The target is a DUF1376 domain-containing protein from Pseudomonadota.

Target sequence: MNFYKHHLGDYDGATAHLTWLEDCAYRRILSVYYRREKPIHADEIYRITRAVSKPERAAVQAVLREFFYLNDSHWHQKRADEEIKAYQAQAATNKAIALKRYGHEP

Starting minibinder sequence: SIKEIIAILKRKLKTALNELDRAEAEREKATDEEVEEALIERIHRLNREINSTAQIIDSLADELAQ

In silico complex, binder last:
């Protein structure tokens, strides 16, 4: 699922207050989140953001504190979870319609 | 002819639907995170192809009915 093609305007509005490092961290986290279609395990957060320096890691933590919540060792975002669920449901519906019209099922 | 194009697109759509079933089955079995991520991306691309092809077929069918 591609986040950036569908949310550019909303993203810019919700993130206008972020520093450059924080904006970079948030975009990297969301890219992985939407590509995998699931929450991010806490142990990999610095690896997926490539945050190495103290300021970079502080930016990651600031983004996590503001936009995510921790549950069962994973960083979640309600909006991302809802959008992924809706995408998956629509994809399943579209597949079922296509199968009925053009597939193996009458 | 429009009818011939529709037939080609229906065959393409059928192939994509079969590939989608295969990719979804492989995703269910996947235990490696990198393998699963690649399958999720392939499933996404197949869903887009199916949707766009179906829309084109619908448009051509409407043209044929005029």
């Amino acid at each position: 699922m591609n986040f950036y093609k569908h949310h550019l305007g909303d993203y810019d509005g919700a993130t206008a207050h972020l520093t450059w490092l924080e904006d970079c961290a948030y975009r990297r986290i969301l890219s992985v989140y939407y590509r995998r279609e699931k929450p991010i395990h806490a142990d990999e957060i610095y690896r997926i953001t490539r945050a190495v320096s103290k300021p970079e890691r502080a930016a990651v933590q600031a983004v996590l504190r503001e936009f995510f919540y921790l549950n069962d060792s994973h960083w979640h975002q309600k909006r991302a979870d809802e959008e992924i669920k809706a995408y998956q449901a629509q994809a399943a519906t579209n597949k079922a319609i296509a199968l009925k019209r053009y597939g193996h099922e009458p | 002819s429009i009818k011939e194009i529709i037939a080609i697109l229906k065959r393409k759509l059928k192939t994509a639907l079969n590939e989608l079933d295969r990719a979804e089955a492989e995703r269910e079995k996947a235990t490696d995170e990198e393998v699963e991520e690649a399958l999720i991306e392939r499933i996404h691309r197949l869903n887009r192809e199916i949707n766009s092809t179906a829309q084109i077929i619908d448009s051509l069918a409407d043209e044929l009915a005029q």

All structures and changes in binding described here come from computation, and none has been observed in an experiment.

## Position 24

What follows from changing E to F at position 24, in the binder's first helix? The substitution is predicted to diminish binding sharply. E24 lies against the target's K95 and forms a salt bridge with it, which a neutral aromatic ring cannot do. The variant has no reliable modelled placement, so the lost charge pair is a plausible cause only. The starting design remains the current lead.

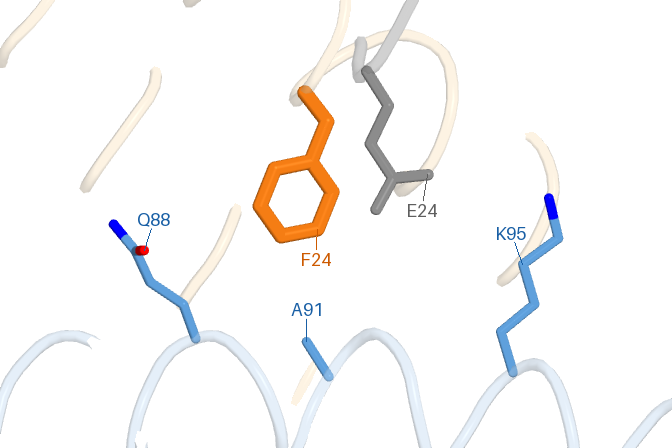
E to F at position 24 near target Q88, A91 and K95, with the old side chain gray, the new one orange and target residues blue. Only one of the repeated predictions is pictured each time, with dashes for its possible hydrogen bonds; the discussion ignores those that don't recur across predictions.

## Position 36

How does E to R at position 36, in the second helix, fare? It is predicted to boost binding, and this variant becomes the current lead. E36 forms a salt bridge with the target's loop residue K38. The arginine instead rests against K38, despite their like charges, and hydrogen bonds to the backbone of target R36.

Meanwhile, binder E33 takes over the salt bridge to K38, and binder H44 gains a hydrogen bond to target E37. The gain probably reflects this wider rearrangement, which adds bonds while leaving K38 an acidic partner.

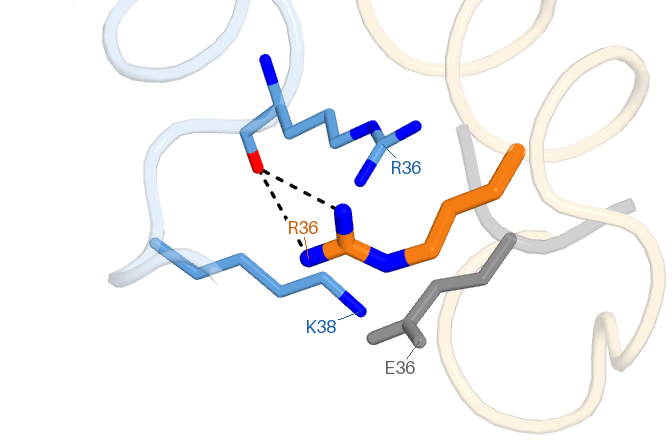
E to R at position 36, with target R36 and K38.

## Position 51

Does N to D at position 51, in the second helix, matter? Predicted binding holds steady, and the current lead stays. Both side chains sit against the target's N94, and the aspartate also hydrogen bonds to it. The cost of drawing a charged group out of water may offset that bond.

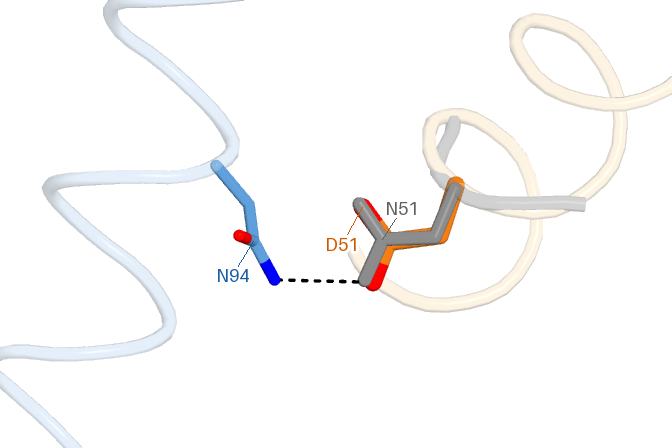
N to D at position 51, with target N94.

## Positions 21 and 40

What about D to Y at position 21 together with I to W at position 40? The pair is predicted to diminish binding severely and is dropped. In the first helix, D21 forms a salt bridge with target K95; in the second, I40 nestles against target R36 and E37. Tyrosine removes the charge and tryptophan may be too bulky, but the variant cannot be placed with confidence, and either could be responsible.

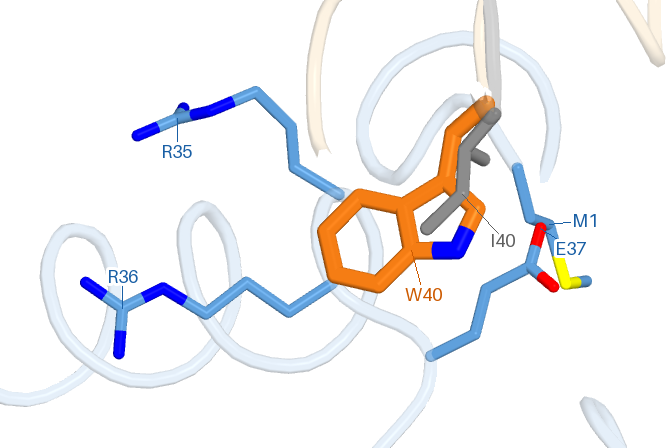
I to W at position 40, laid onto the earlier design's pose, with target M1, R35, R36 and E37.

## Positions 36 and 44

Suppose the second helix takes R to K at position 36 and H to R at position 44: what changes? Predicted binding is essentially unaltered, so neither is kept. The lysine loses arginine's hydrogen bond to the target backbone and its packing against target K38, yet remains near that positive charge.

At position 44, histidine's hydrogen bonds to target M1, E37 and Y87 give way to a salt bridge with target E37 and a hydrogen bond to the backbone of target Y34. Binder N47 now bonds to Y87. A loss at one position may cancel a gain at the other.

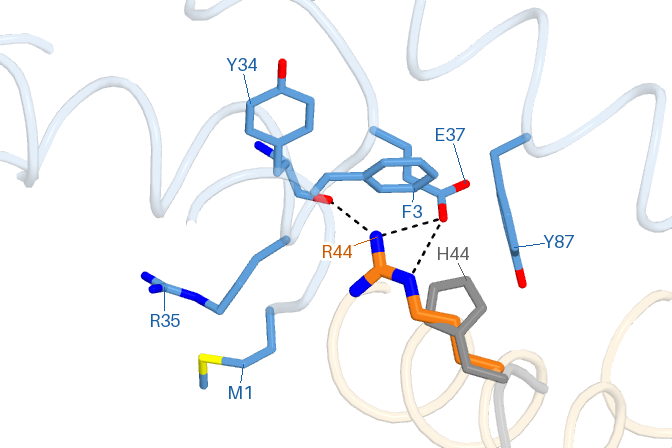
H to R at position 44, with target M1, F3, Y34, R35, E37 and Y87.

## Positions 33 and 36

What is the effect of E to A at position 33 with R to E at position 36? Together they are predicted to diminish binding, and the current lead stands. Binder E33, in the second helix, pairs with the target's R36 and K38, whereas alanine makes no lasting contact. The restored E36 recovers a salt bridge to K38 but gives up the backbone hydrogen bond. Reversing the earlier gain could explain the decline, so alanine's share is unknown.

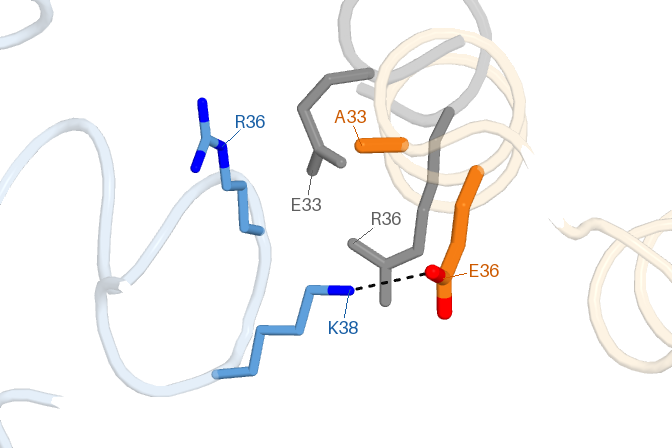
R to E at position 36 and E to A at position 33, with target R36 and K38.

## Position 13

How does the first helix respond to L to F at position 13? A steep fall in binding is predicted, and the leucine stays. L13 lies against target Y102. Phenylalanine touches both Y102 and target A98, while binder L17 loses its contact with A98. The ring may disturb a closely fitted hydrophobic patch, though the contacts alone hardly explain so large an effect.

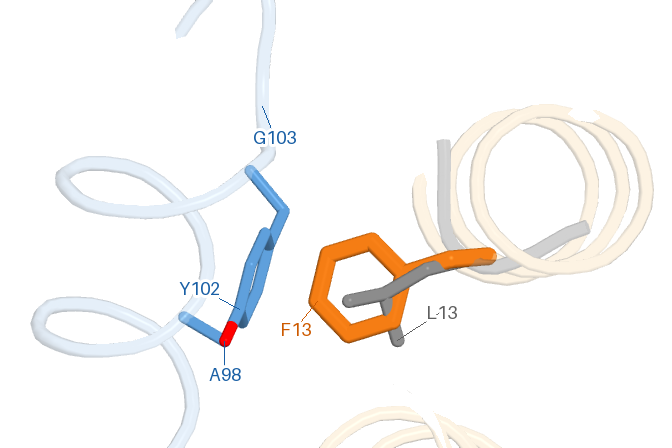
L to F at position 13, with target A98, Y102 and G103.

## Positions 17 and 24

What happens with L to M at position 17 and E to R at position 24, both in the first helix? This variant is predicted to diminish binding greatly and is set aside. L17 covers target A98 and L99, and E24 pairs with target K95. Methionine is more flexible than leucine, and arginine should repel K95. No dependable pose emerges; the charge reversal is a natural suspect but is not tested alone.

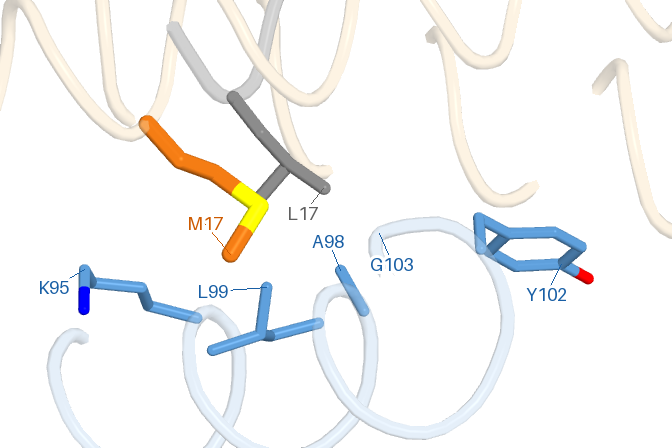
L to M at position 17, with target K95, A98, L99, Y102 and G103.

## Position 20

What does L to Y at position 20, in the first helix, do? It is predicted to diminish binding markedly, so L20 is retained. Both residues lean on target K95, and in the variant binder N47 gains contact with target A91. These contacts do not explain the loss. Perhaps leucine suits the lysine's hydrocarbon stem better than a larger ring with a polar tip.

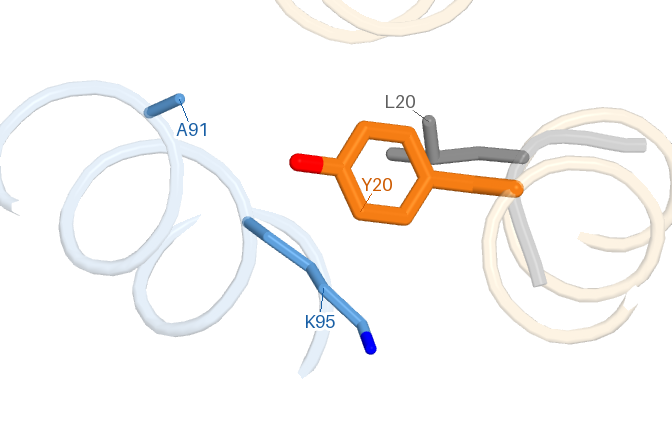
L to Y at position 20, with target A91 and K95.

## Positions 44 and 57

How do H to R at position 44 and I to L at position 57 combine in the second helix? They are predicted to boost binding, and both enter the current lead. R44 again replaces histidine's bonds with a salt bridge to target E37 and a hydrogen bond to the backbone of target Y34. L57 rests on target Y102, as isoleucine does. Binder N47 and N51 gain hydrogen bonds to target Y87 and N94, respectively. Arginine's reach and charge suit the acidic E37, but neither substitution can be credited separately.

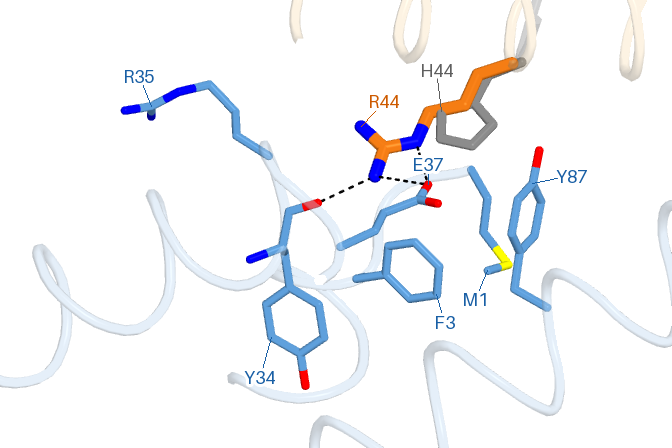
H to R at position 44, with target M1, F3, Y34, R35, E37 and Y87.

## Positions 14 and 37

What comes of K to I at position 14 plus E to K at position 37? Predicted binding drops heavily, and neither is carried forward. K14, in the first helix, hydrogen bonds to the backbone of target H104, which isoleucine's side chain cannot do. Binder E37, in the second, forms salt bridges with target R35 and R36, which should repel a lysine. Either loss could matter, and the variant's position on the target is uncertain.

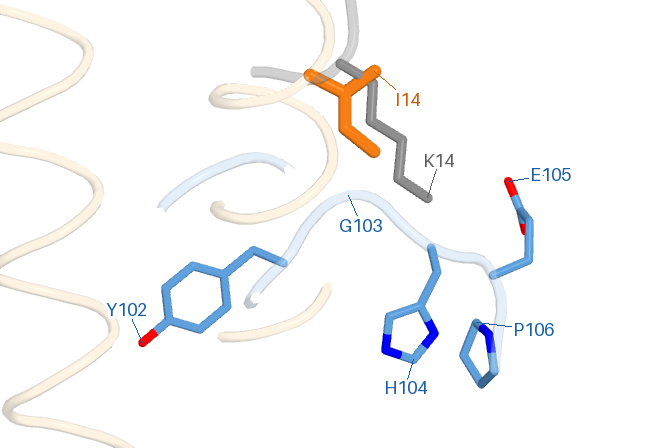
K to I at position 14, with target Y102, G103, H104, E105 and P106.

## Positions 33 and 57

How does the second helix fare with E to H at position 33 and L to I at position 57? The combination is predicted to diminish binding, leaving the current lead in place. Histidine still touches target R36 but loses the salt bridges to it and to target K38. Isoleucine keeps the contact with target Y102. The missing charge is a likely cause, although undoing L57 may contribute.

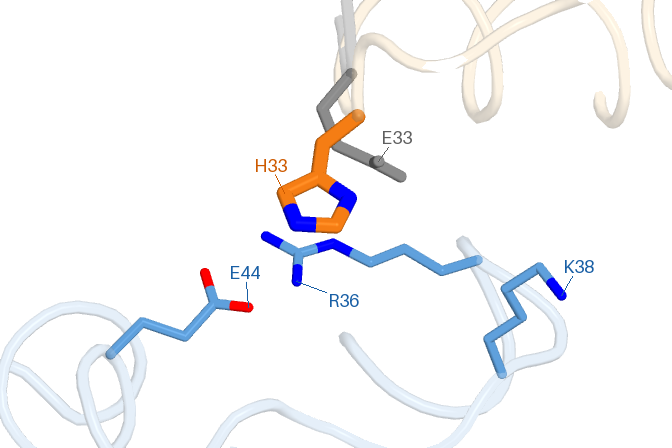
E to H at position 33, with target R36, K38 and E44.

## Position 22

Does R to E at position 22, in the first helix, make a difference? Binding is predicted to stay much the same, and R22 remains. Neither side chain keeps contact with the target, which probably explains why a charge reversal is tolerated. The hydrogen bond from binder N51 to target N94 disappears at no evident cost.

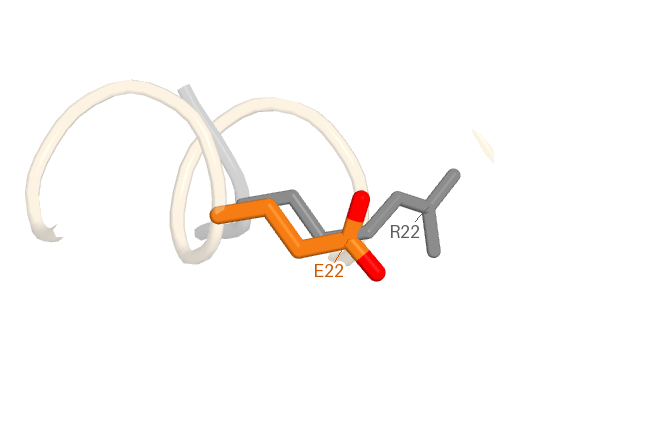
R to E at position 22, with no target residue close enough to be drawn.

## Position 54

What results from A to E at position 54, in the second helix? The substitution is predicted to diminish binding drastically and is discarded. A54 only grazes target Y102. A longer, charged side chain may crowd this hydrophobic patch, although the variant yields no trustworthy pose to check.

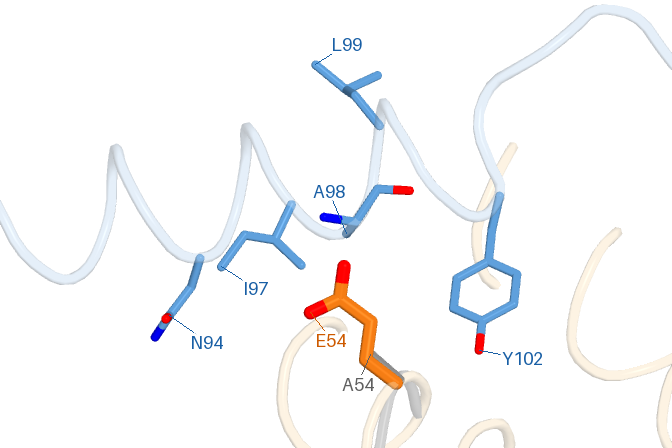
A to E at position 54, laid onto the earlier design's pose, with target N94, I97, A98, L99 and Y102.

## Position 13 again

What about L to I at position 13? Predicted binding barely moves, and the current lead is unchanged. Isoleucine lies against target Y102 just as leucine does, and the hydrogen bond from binder N51 to target N94 again lapses. Set beside phenylalanine, this suggests that size matters here more than branching.

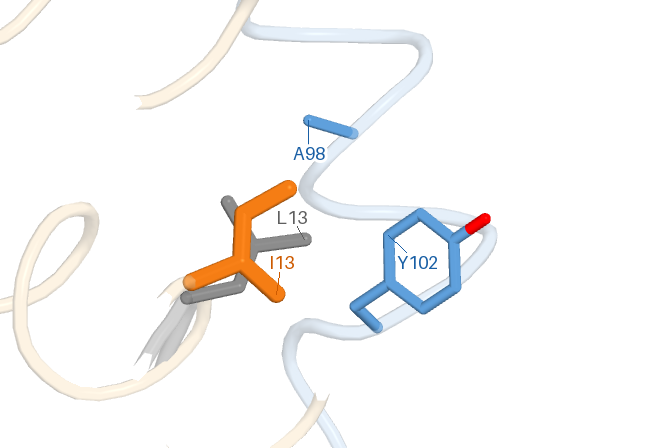
L to I at position 13, with target A98 and Y102.

## Positions 21 and 24

What is the outcome of D to E at position 21 with E to K at position 24? A large loss of binding is predicted, so both are rejected. The original acids each pair with target K95. In the variant, the binder adopts a different pose, with E21 lacking a stable partner and K24 touching target G13. Repulsion between K24 and K95 may drive the shift, though the longer E21 could also play a part.

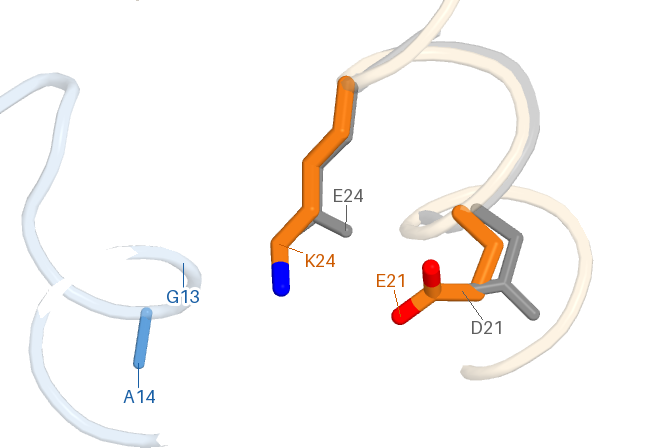
E to K at position 24 and D to E at position 21, with the old binder laid onto the new pose and target G13 and A14 drawn.

The best design overall carries E to R at position 36, H to R at position 44 and I to L at position 57. Its predicted binding is far stronger than the starting design's, and its interface is modelled with confidence.

Final sequence: SIKEIIAILKRKLKTALNELDRAEAEREKATDEEVREALIERIRRLNREINSTAQILDSLADELAQ

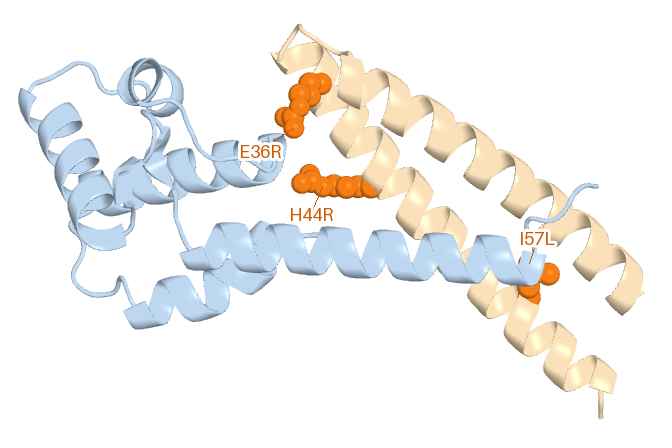
The whole final complex, with the target pale blue, the binder pale orange and side chains that differ from the start as orange spheres.

Along the target helix bearing K95 and Y102, the predictions favor acids at binder positions 21 and 24 and leucine at 20, all facing K95. They favor medium-sized aliphatic residues at binder positions 13, 17 and 57 against L99 and Y102, with a small alanine at 54. Binder N47, N51 and D58 supply polar contacts along the same helix.

Around target residues 34 to 38, the favored arrangement has glutamates at binder positions 33 and 37 facing the basic side chains, I40 for packing, and arginines at 36 and 44 reaching the target backbone, with R44 also pairing with target E37. Several of these preferences rest on paired substitutions and are less certain. The predictions argue against aromatic rings at binder positions 13, 20 and 24, a long acidic side chain at 54, and positive charge facing target K95 or replacing binder E37.